The starting design is a 126-residue nanobody modelled against a DUF2283 domain-containing protein from Chloroflexota, where it rests mainly on the target's strands through CDR2 and CDR3. All structures and changes in binding described here come from computation, not experiment.

Target sequence: MIDLQYDEEADAIYIRLSDKDYSYGEELDRERRVDYAADATPIGVELLCISTGVDLRDLPEQKTIAKLLAKHRVKVLAS

Starting nanobody, numbered sequentially along the chain: QVQLQESGGGLVQAGGSLRLSCAASERISDFFYMGWFRQGPGKEREFAAAINGWIGRTYYADSVKGRFTISRDNDKNTVYLQMNSLKPDDTAVYYCAATYEYLGGRPTLPEAYDYWGQGTQVTVSS

Predicted complex (target, then binder):
Amino acid sequence: MIDLQYDEEADAIYIRLSDKDYSYGEELDRERRVDYAADATPIGVELLCISTGVDLRDLPEQKTIAKLLAKHRVKVLAS
Amino acid sequence: QVQLQESGGGLVQAGGSLRLSCAASERISDFFYMGWFRQGPGKEREFAAAINGWIGRTYYADSVKGRFTISRDNDKNTVYLQMNSLKPDDTAVYYCAATYEYLGGRPTLPEAYDYWGQGTQVTVSS
């Protein structure tokens, strides 16, 4: 189940990619975190500072995330 | 009409254990966070533990890490707080709280939570 919440005050977004349970997370950088299930399935993505544009490099499900961000008028940086 | 009902509080000797339960009137997997806050005598309400209802990630205050474990049973719409190695300083009213909102990933802030239970007293004697 894919779902999304945007917090305008915090300038942050959380995207749920899967219904599997959390096992661990990896921070790609200070603004991007991916949460994983035990089998390494990506289950969620947390993006910060999104008003300045989101870098999709190395994120899982990039096409899905880009579509969701565009729907919510979030800028995606060229890669 | 979200209703949260805590149970499991009581009197326990230092070193003992208690398990708190929080039954929700709604599916707990729909909350972004459910958590436990506590208010000791003469203190402000403080964060103890939380669980993300969407993916199950857990969060703990440093003061309880290693001693408290938050867990959930989605089939029973219930969140649990297992409290081990209790100390007199753990004496407090424990409140269950929930929110549907992500709120920038701030599960430790009481103002992030929209729904609260009535609280259950935990008293740890020396």
């Amino acid at each position: 189940m894919i779902d999304l919440q945007y917090d305008e005050e915090a300038d942050a977004i959380y995207i749920r990619l899967s219904d599997k349970d959390y096992s661990y997370g990896e921070e790609l950088d200070r603004e991007r975190r991916v949460d994983y299930a035990a089998d390494a399935t990506p289950i969620g993505v947390e993006l910060l500072c999104i008003s300045t544009g989101v870098d999709l490099r190395d994120l899982p499900e990039q096409k899905t995330i880009a579509k969701l961000l565009a729907k919510h008028r979030v800028k995606v940086l060229a890669s | 009409q979200v209703q949260l009902q805590e149970s499991g509080g009581g009197l326990v000797q230092a070193g003992g254990s208690l398990r708190l339960s929080c039954a929700a009137s709604e599916r707990i997997s729909d909350f972004f966070y459910m958590g436990w806050f506590r208010q000791g005598p003469g203190k402000e309400r403080e964060f103890a533990a939380a669980i993300n209802g969407w993916i199950g990630r857990t969060y703990y205050a440093d003061s309880v890490k290693g001693r408290f474990t938050i867990s959930r049973d989605n089939d029973k719409n219930t969140v649990y707080l297992q409290m081990n190695s209790l100390k007199p300083d753990d004496t407090a009213v424990y409140y269950c709280a929930a929110t549907y909102e992500y709120l920038g990933g701030r599960p430790t802030l009481p103002e992030a939570y929209d729904y609260w239970g009535q609280g259950t007293q935990v008293t740890v004697s020396s």

In CDR1, Phe32 lies against target Tyr14. In CDR2, Trp54 covers target Asp3, Leu4, Gln5, Tyr14 and Arg16, while Ile55 and Arg57 meet target Tyr22. Framework Arg72 forms a salt bridge with target Asp21. The CDR3 backbone hydrogen-bonds to target Gln5 and Asp7, and that loop's Tyr102 reaches target Glu46.

The first variant combines Y100K, L103A and G104A in CDR3, and it ranks higher than the starting design. Binder positions 100 and 104 keep their backbone hydrogen bonds to target Gln5 and Asp7, and position 103 still only grazes Asp7, so these contacts do not explain the gain. Lysine may suit this acidic target, but no mutation is tested alone. All three carry forward in the parent, the best design so far.

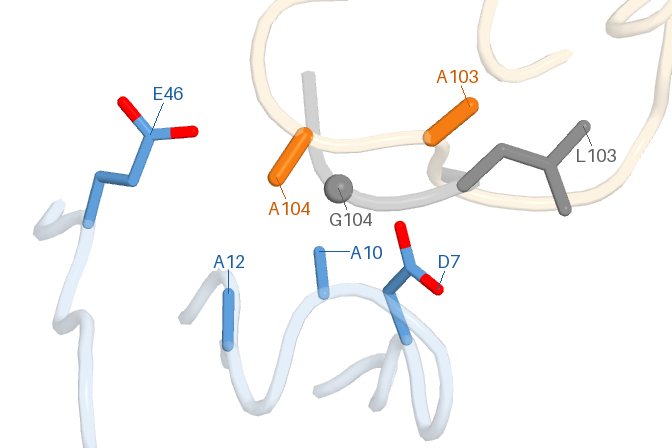
G104A and L103A near target Asp7, Ala10, Ala12 and Glu46, with old side chains in gray, new ones in orange and target residues in blue. Only one of the repeated predictions is pictured each time, with dashes for its possible hydrogen bonds; some don't hold up in repeat predictions, and the text doesn't count them.

With F32L in CDR1, predicted affinity is much lower than the parent's. The variant cannot be placed reliably on the target. Leucine is still hydrophobic, which suggests that the contact with target Tyr14 depends on the reach or flat face of the phenylalanine ring.

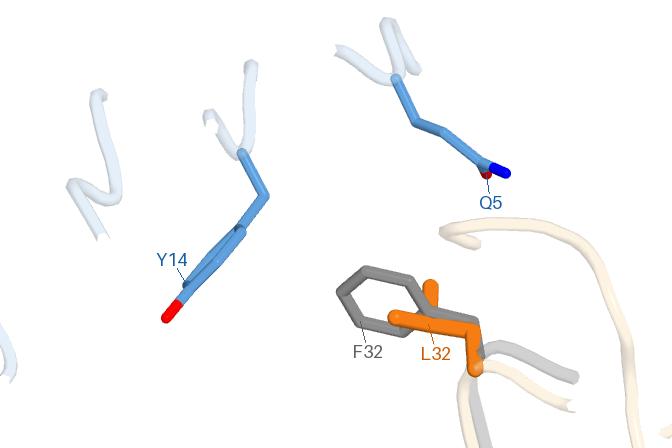
F32L beside target Gln5 and Tyr14.

A variant carrying F32Y, A103P and A104V ranks far lower, and its binding mode is uncertain. It adds a hydroxyl to the ring that meets target Tyr14, and puts a rigid proline and a branched valine where CDR3 passes target Asp7. Any of these could disturb the fit.

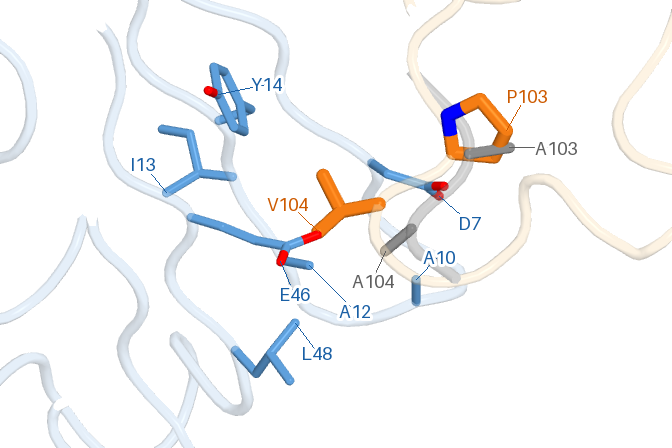
A104V and A103P with target Asp7, Ala10, Ala12 and Glu46.

Together, R57Y, Y102L and G105S lower predicted affinity sharply, leaving no dependable model of the complex. In the parent, Arg57 leans on target Tyr22 and Gly105 has no lasting contact. Binder Tyr102 nestles among target Gln5, Asp7, Ala12, Ile13, Tyr14 and Glu46, hydrogen-bonding to the last. Losing that ring is a plausible cause, though the three effects are not separated.

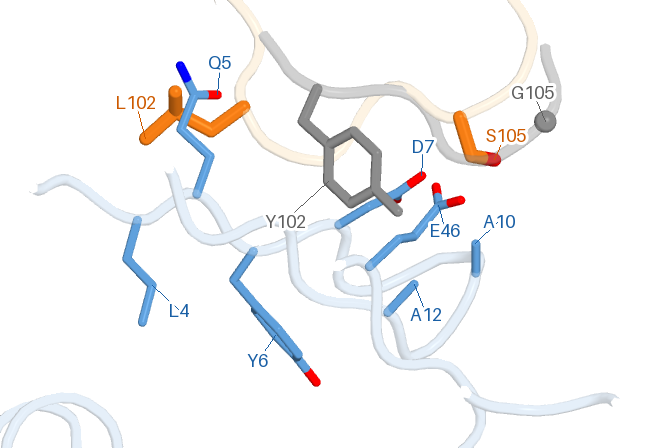
Y102L and G105S, laid onto the parent's pose, near target Gln5, Asp7, Ala12 and Glu46.

Y102E alone ranks far lower than the parent and yields no well-defined complex. Glutamate removes the aromatic surface and would bring a negative charge close to target Asp7 and Glu46, where repulsion is likely.

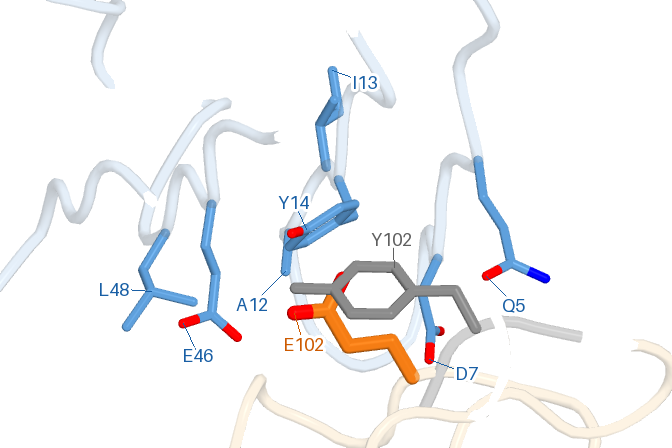
Y102E among target Gln5, Asp7, Tyr14 and Glu46.

For Y102R, predicted affinity is also much lower, and the placement is again unreliable. Arginine could in principle pair with the target's nearby carboxylates, so the site appears to depend more on tyrosine's shape and hydroxyl than on complementary charge.

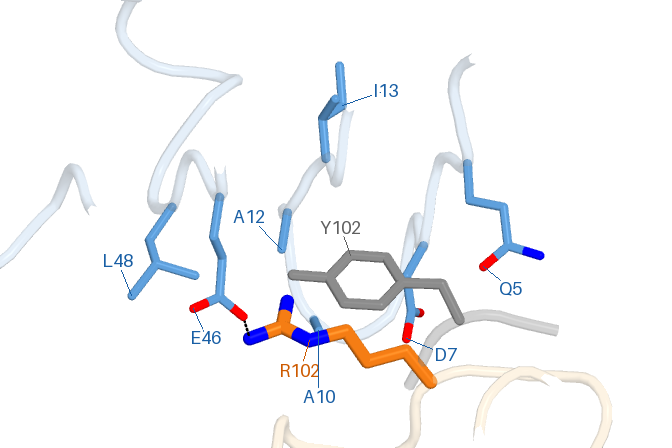
Y102R among target Gln5, Asp7, Ala12 and Glu46.

Combining F32G, Y102Q and R106K gives a far lower rank, with no settled binding mode. Both replaced rings touch target Tyr14 in the parent, where binder Arg106 also forms a salt bridge with target Asp7. Lysine preserves that charge, so the lost aromatic packing is the likelier cause.

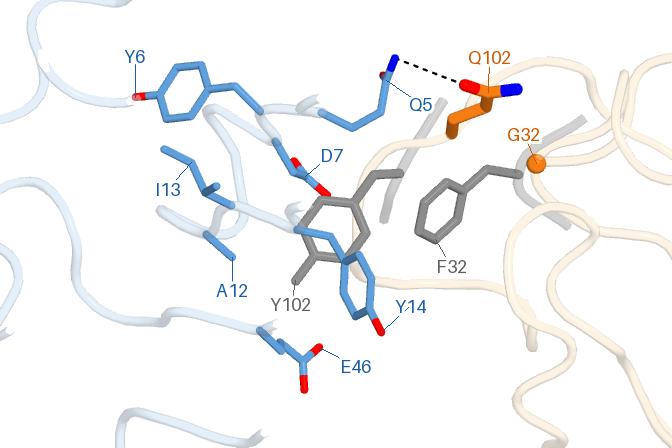
Y102Q and F32G with target Gln5, Asp7, Tyr14 and Glu46.

The CDR2 mutation I55T lowers predicted affinity. The parent's isoleucine fits against target Tyr22, Asp35 and Ile43. Threonine keeps the backbone-to-backbone hydrogen bond with Tyr22 but packs against target Tyr14 and Ile43, and the salt bridge from binder Arg106 to target Asp7 disappears. The smaller, more polar side chain probably fills this partly hydrophobic site less well.

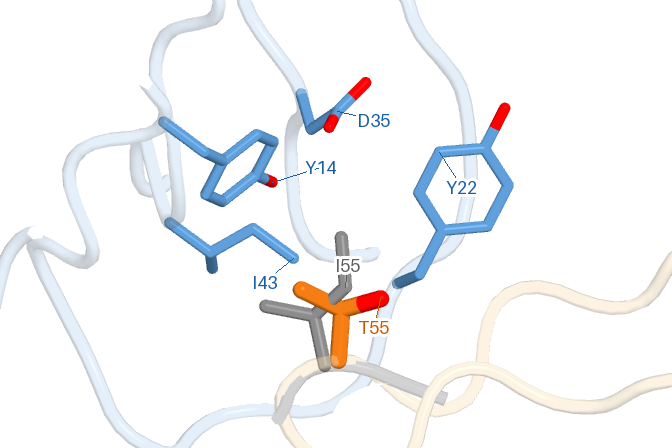
I55T beside target Tyr14, Tyr22, Asp35 and Ile43.

The variant with W54Y, A103R and G105Y ranks much lower. Binder Tyr54 retains packing and a backbone hydrogen bond with target Arg16 and gains a hydrogen bond to Asp3, but gives up tryptophan's packing on target Asp3, Leu4, Gln5 and Tyr14. Binder Lys100 loses its backbone bond to Gln5, and the new CDR3 side chains add no firm contact. One new polar bond seemingly cannot replace broad coverage, although the CDR3 mutations may share the cost.

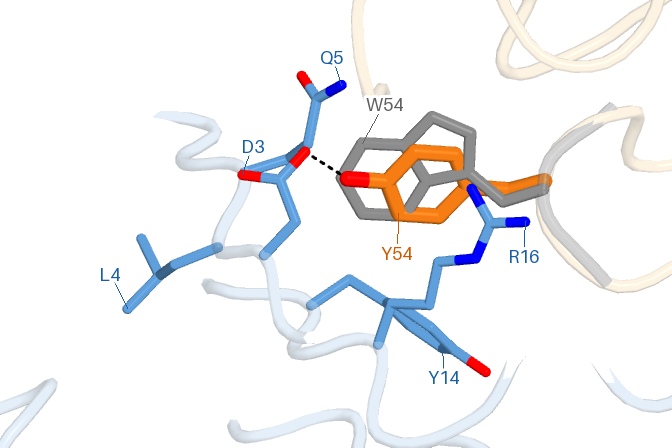
W54Y with target Asp3, Leu4, Gln5, Tyr14 and Arg16.

When A103L, A104S and G105R are made together, predicted affinity is lower. Binder Ser104 keeps the backbone bond to target Asp7 and adds a hydrogen bond to Glu46. Binder Leu103 only brushes target Asp7, as Arg105 does target Glu46 and Leu48. Meanwhile binder Trp54 loses its backbone bond to target Arg16, so a local gain in CDR3 may be offset elsewhere.

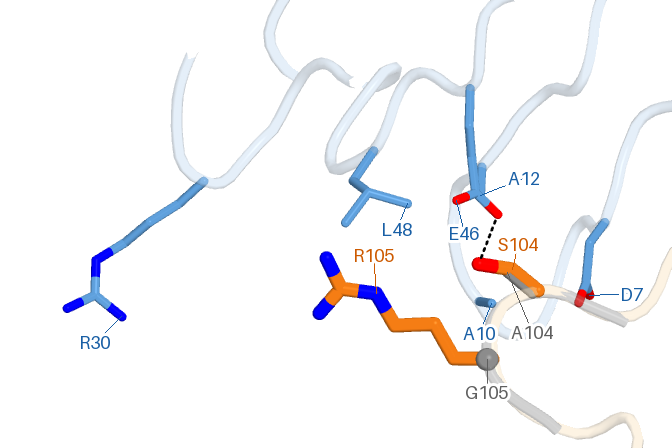
A104S and G105R near target Asp7, Glu46 and Leu48.

W54E, R57W and R106M jointly give a much lower rank, and the complex is poorly defined. The mutations remove the indole that spans the target's strands, the arginine against target Tyr22 and the charge that pairs with target Asp7. Their individual costs are unknown.

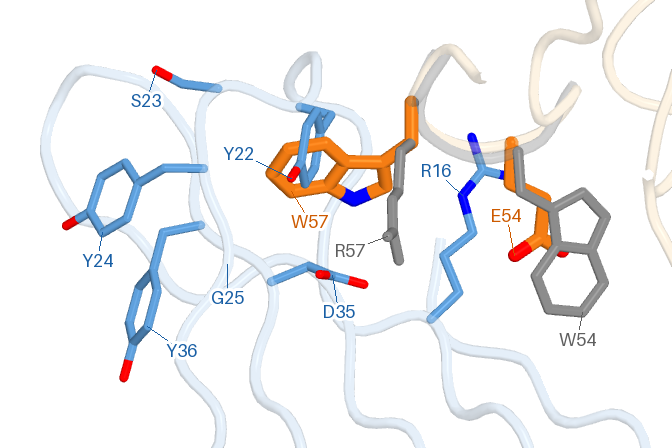
W54E and R57W, superimposed on the parent's pose, near target Arg16, Tyr22 and Asp35.

Predicted affinity falls steeply with Y102K, for which no trustworthy placement emerges. A flexible lysine presumably cannot reproduce the ring's packing across target Ala12, Ile13 and Tyr14, in line with the arginine result.

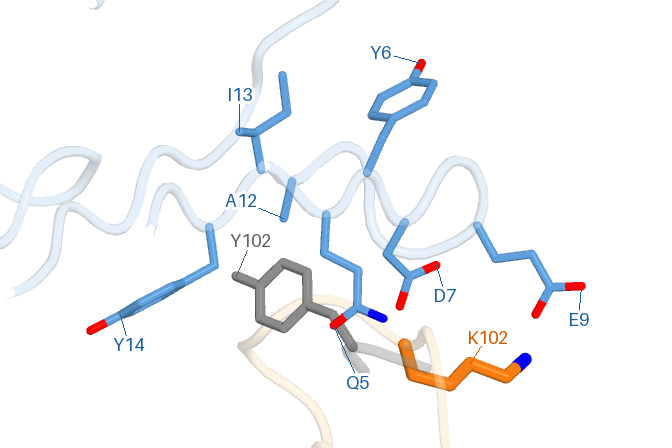
Y102K among target Gln5, Asp7, Ala12 and Tyr14.

The I55L variant ranks far lower than the parent. Leucine preserves the backbone bond with target Tyr22 and the contact with Ile43, but its packing shifts from target Tyr22 and Asp35 to Tyr14 and Arg16. Since threonine, which is beta-branched like isoleucine, costs less, branching may matter more here than hydrophobicity alone.

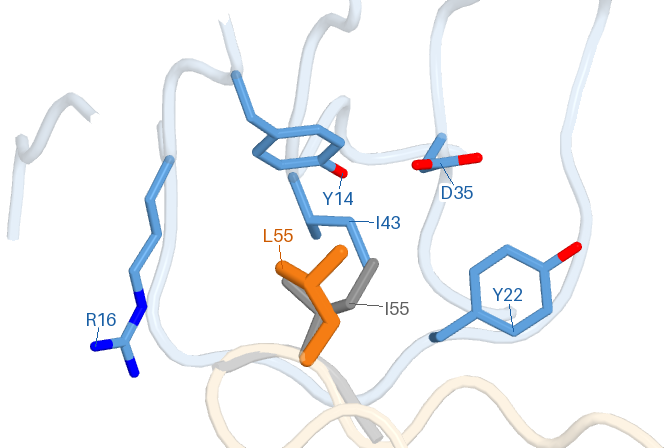
I55L beside target Tyr14, Arg16, Tyr22, Asp35 and Ile43.

On its own, R57Y makes predicted affinity much lower. Tyrosine still touches target Tyr22 and removes a positive charge from beside target Arg33, which might be expected to help. The contacts do not account for the loss.

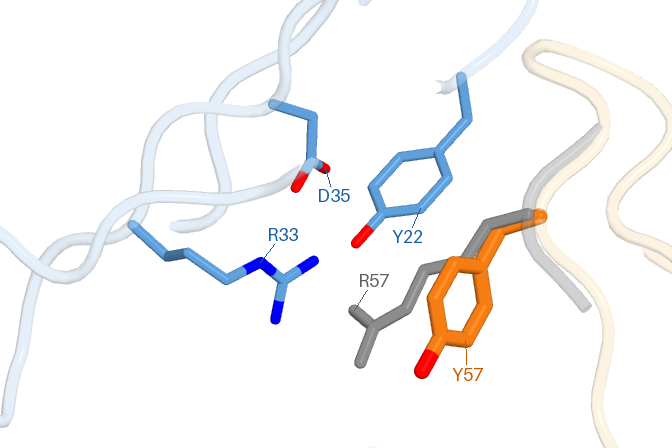
R57Y with target Tyr22, Arg33 and Asp35.

With P107Y in CDR3, predicted affinity is higher, and this variant becomes the parent. Neither proline nor tyrosine makes a persistent target contact, but the neighbouring binder Arg106 now lies against target Glu9. The benefit may therefore be indirect, arising from a change in loop shape.

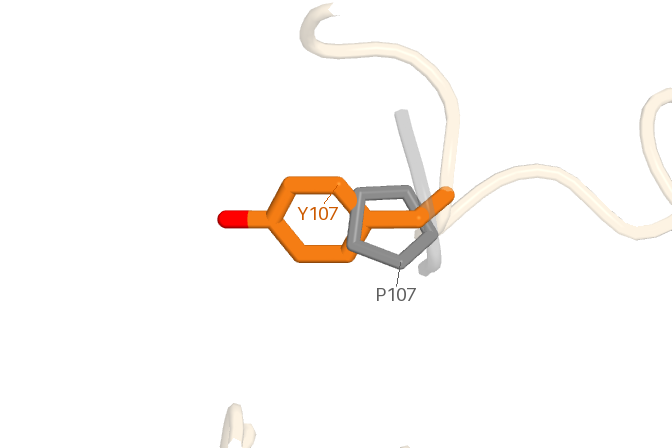
P107Y, with no target residue near enough to be drawn.

Y102W ranks far lower than this new parent. Tryptophan keeps the backbone bond to target Gln5 and touches the same residues as tyrosine, but lacks the hydrogen bond to target Glu46. The missing hydroxyl is a likely cause, though the larger ring may also fit less well.

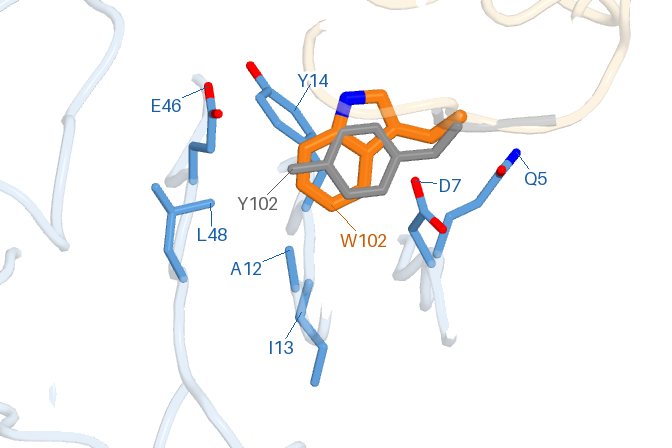
Y102W among target Gln5, Asp7, Tyr14 and Glu46.

The best design overall carries Y100K, L103A, G104A and P107Y. Its predicted affinity is far higher than that of the starting design, and its interface is modelled with confidence.

Final sequence: QVQLQESGGGLVQAGGSLRLSCAASERISDFFYMGWFRQGPGKEREFAAAINGWIGRTYYADSVKGRFTISRDNDKNTVYLQMNSLKPDDTAVYYCAATKEYAAGRYTLPEAYDYWGQGTQVTVSS

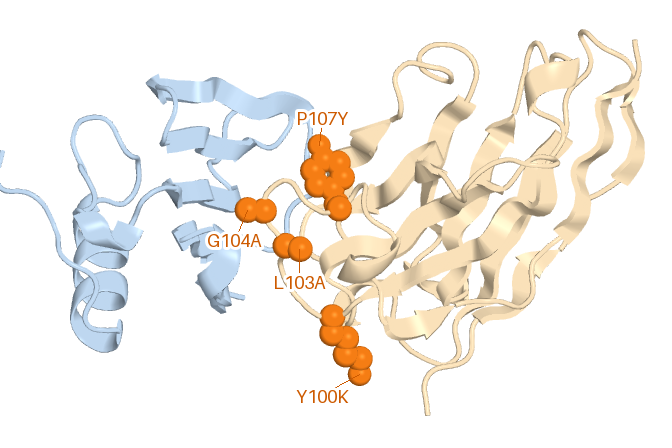
The whole final complex, with the target in pale blue, the binder in pale orange and the side chains that differ from the start as orange spheres.

Against this target, the predictions favor a binder that lays aromatic side chains across the strands: phenylalanine at 32 against target Tyr14, tyrosine at 102 with its hydrogen bond to target Glu46, and probably tryptophan at 54, which is changed only alongside other positions. Around target Tyr22, they favor isoleucine at binder position 55 and arginine at 57. The preferred model also keeps CDR3 backbone bonds to target Gln5 and Asp7, with salt bridges from binder Arg106 to target Asp7 and Glu9 and from binder Arg72 to target Asp21.

The predicted gains lie in CDR3, at side chains with little direct contact: lysine at 100 with alanines at 103 and 104 as a set, and tyrosine at 107. The predictions argue against charged residues at binder position 102, and against even conservative-looking swaps at the main contacts, such as F32L, I55L and Y102W.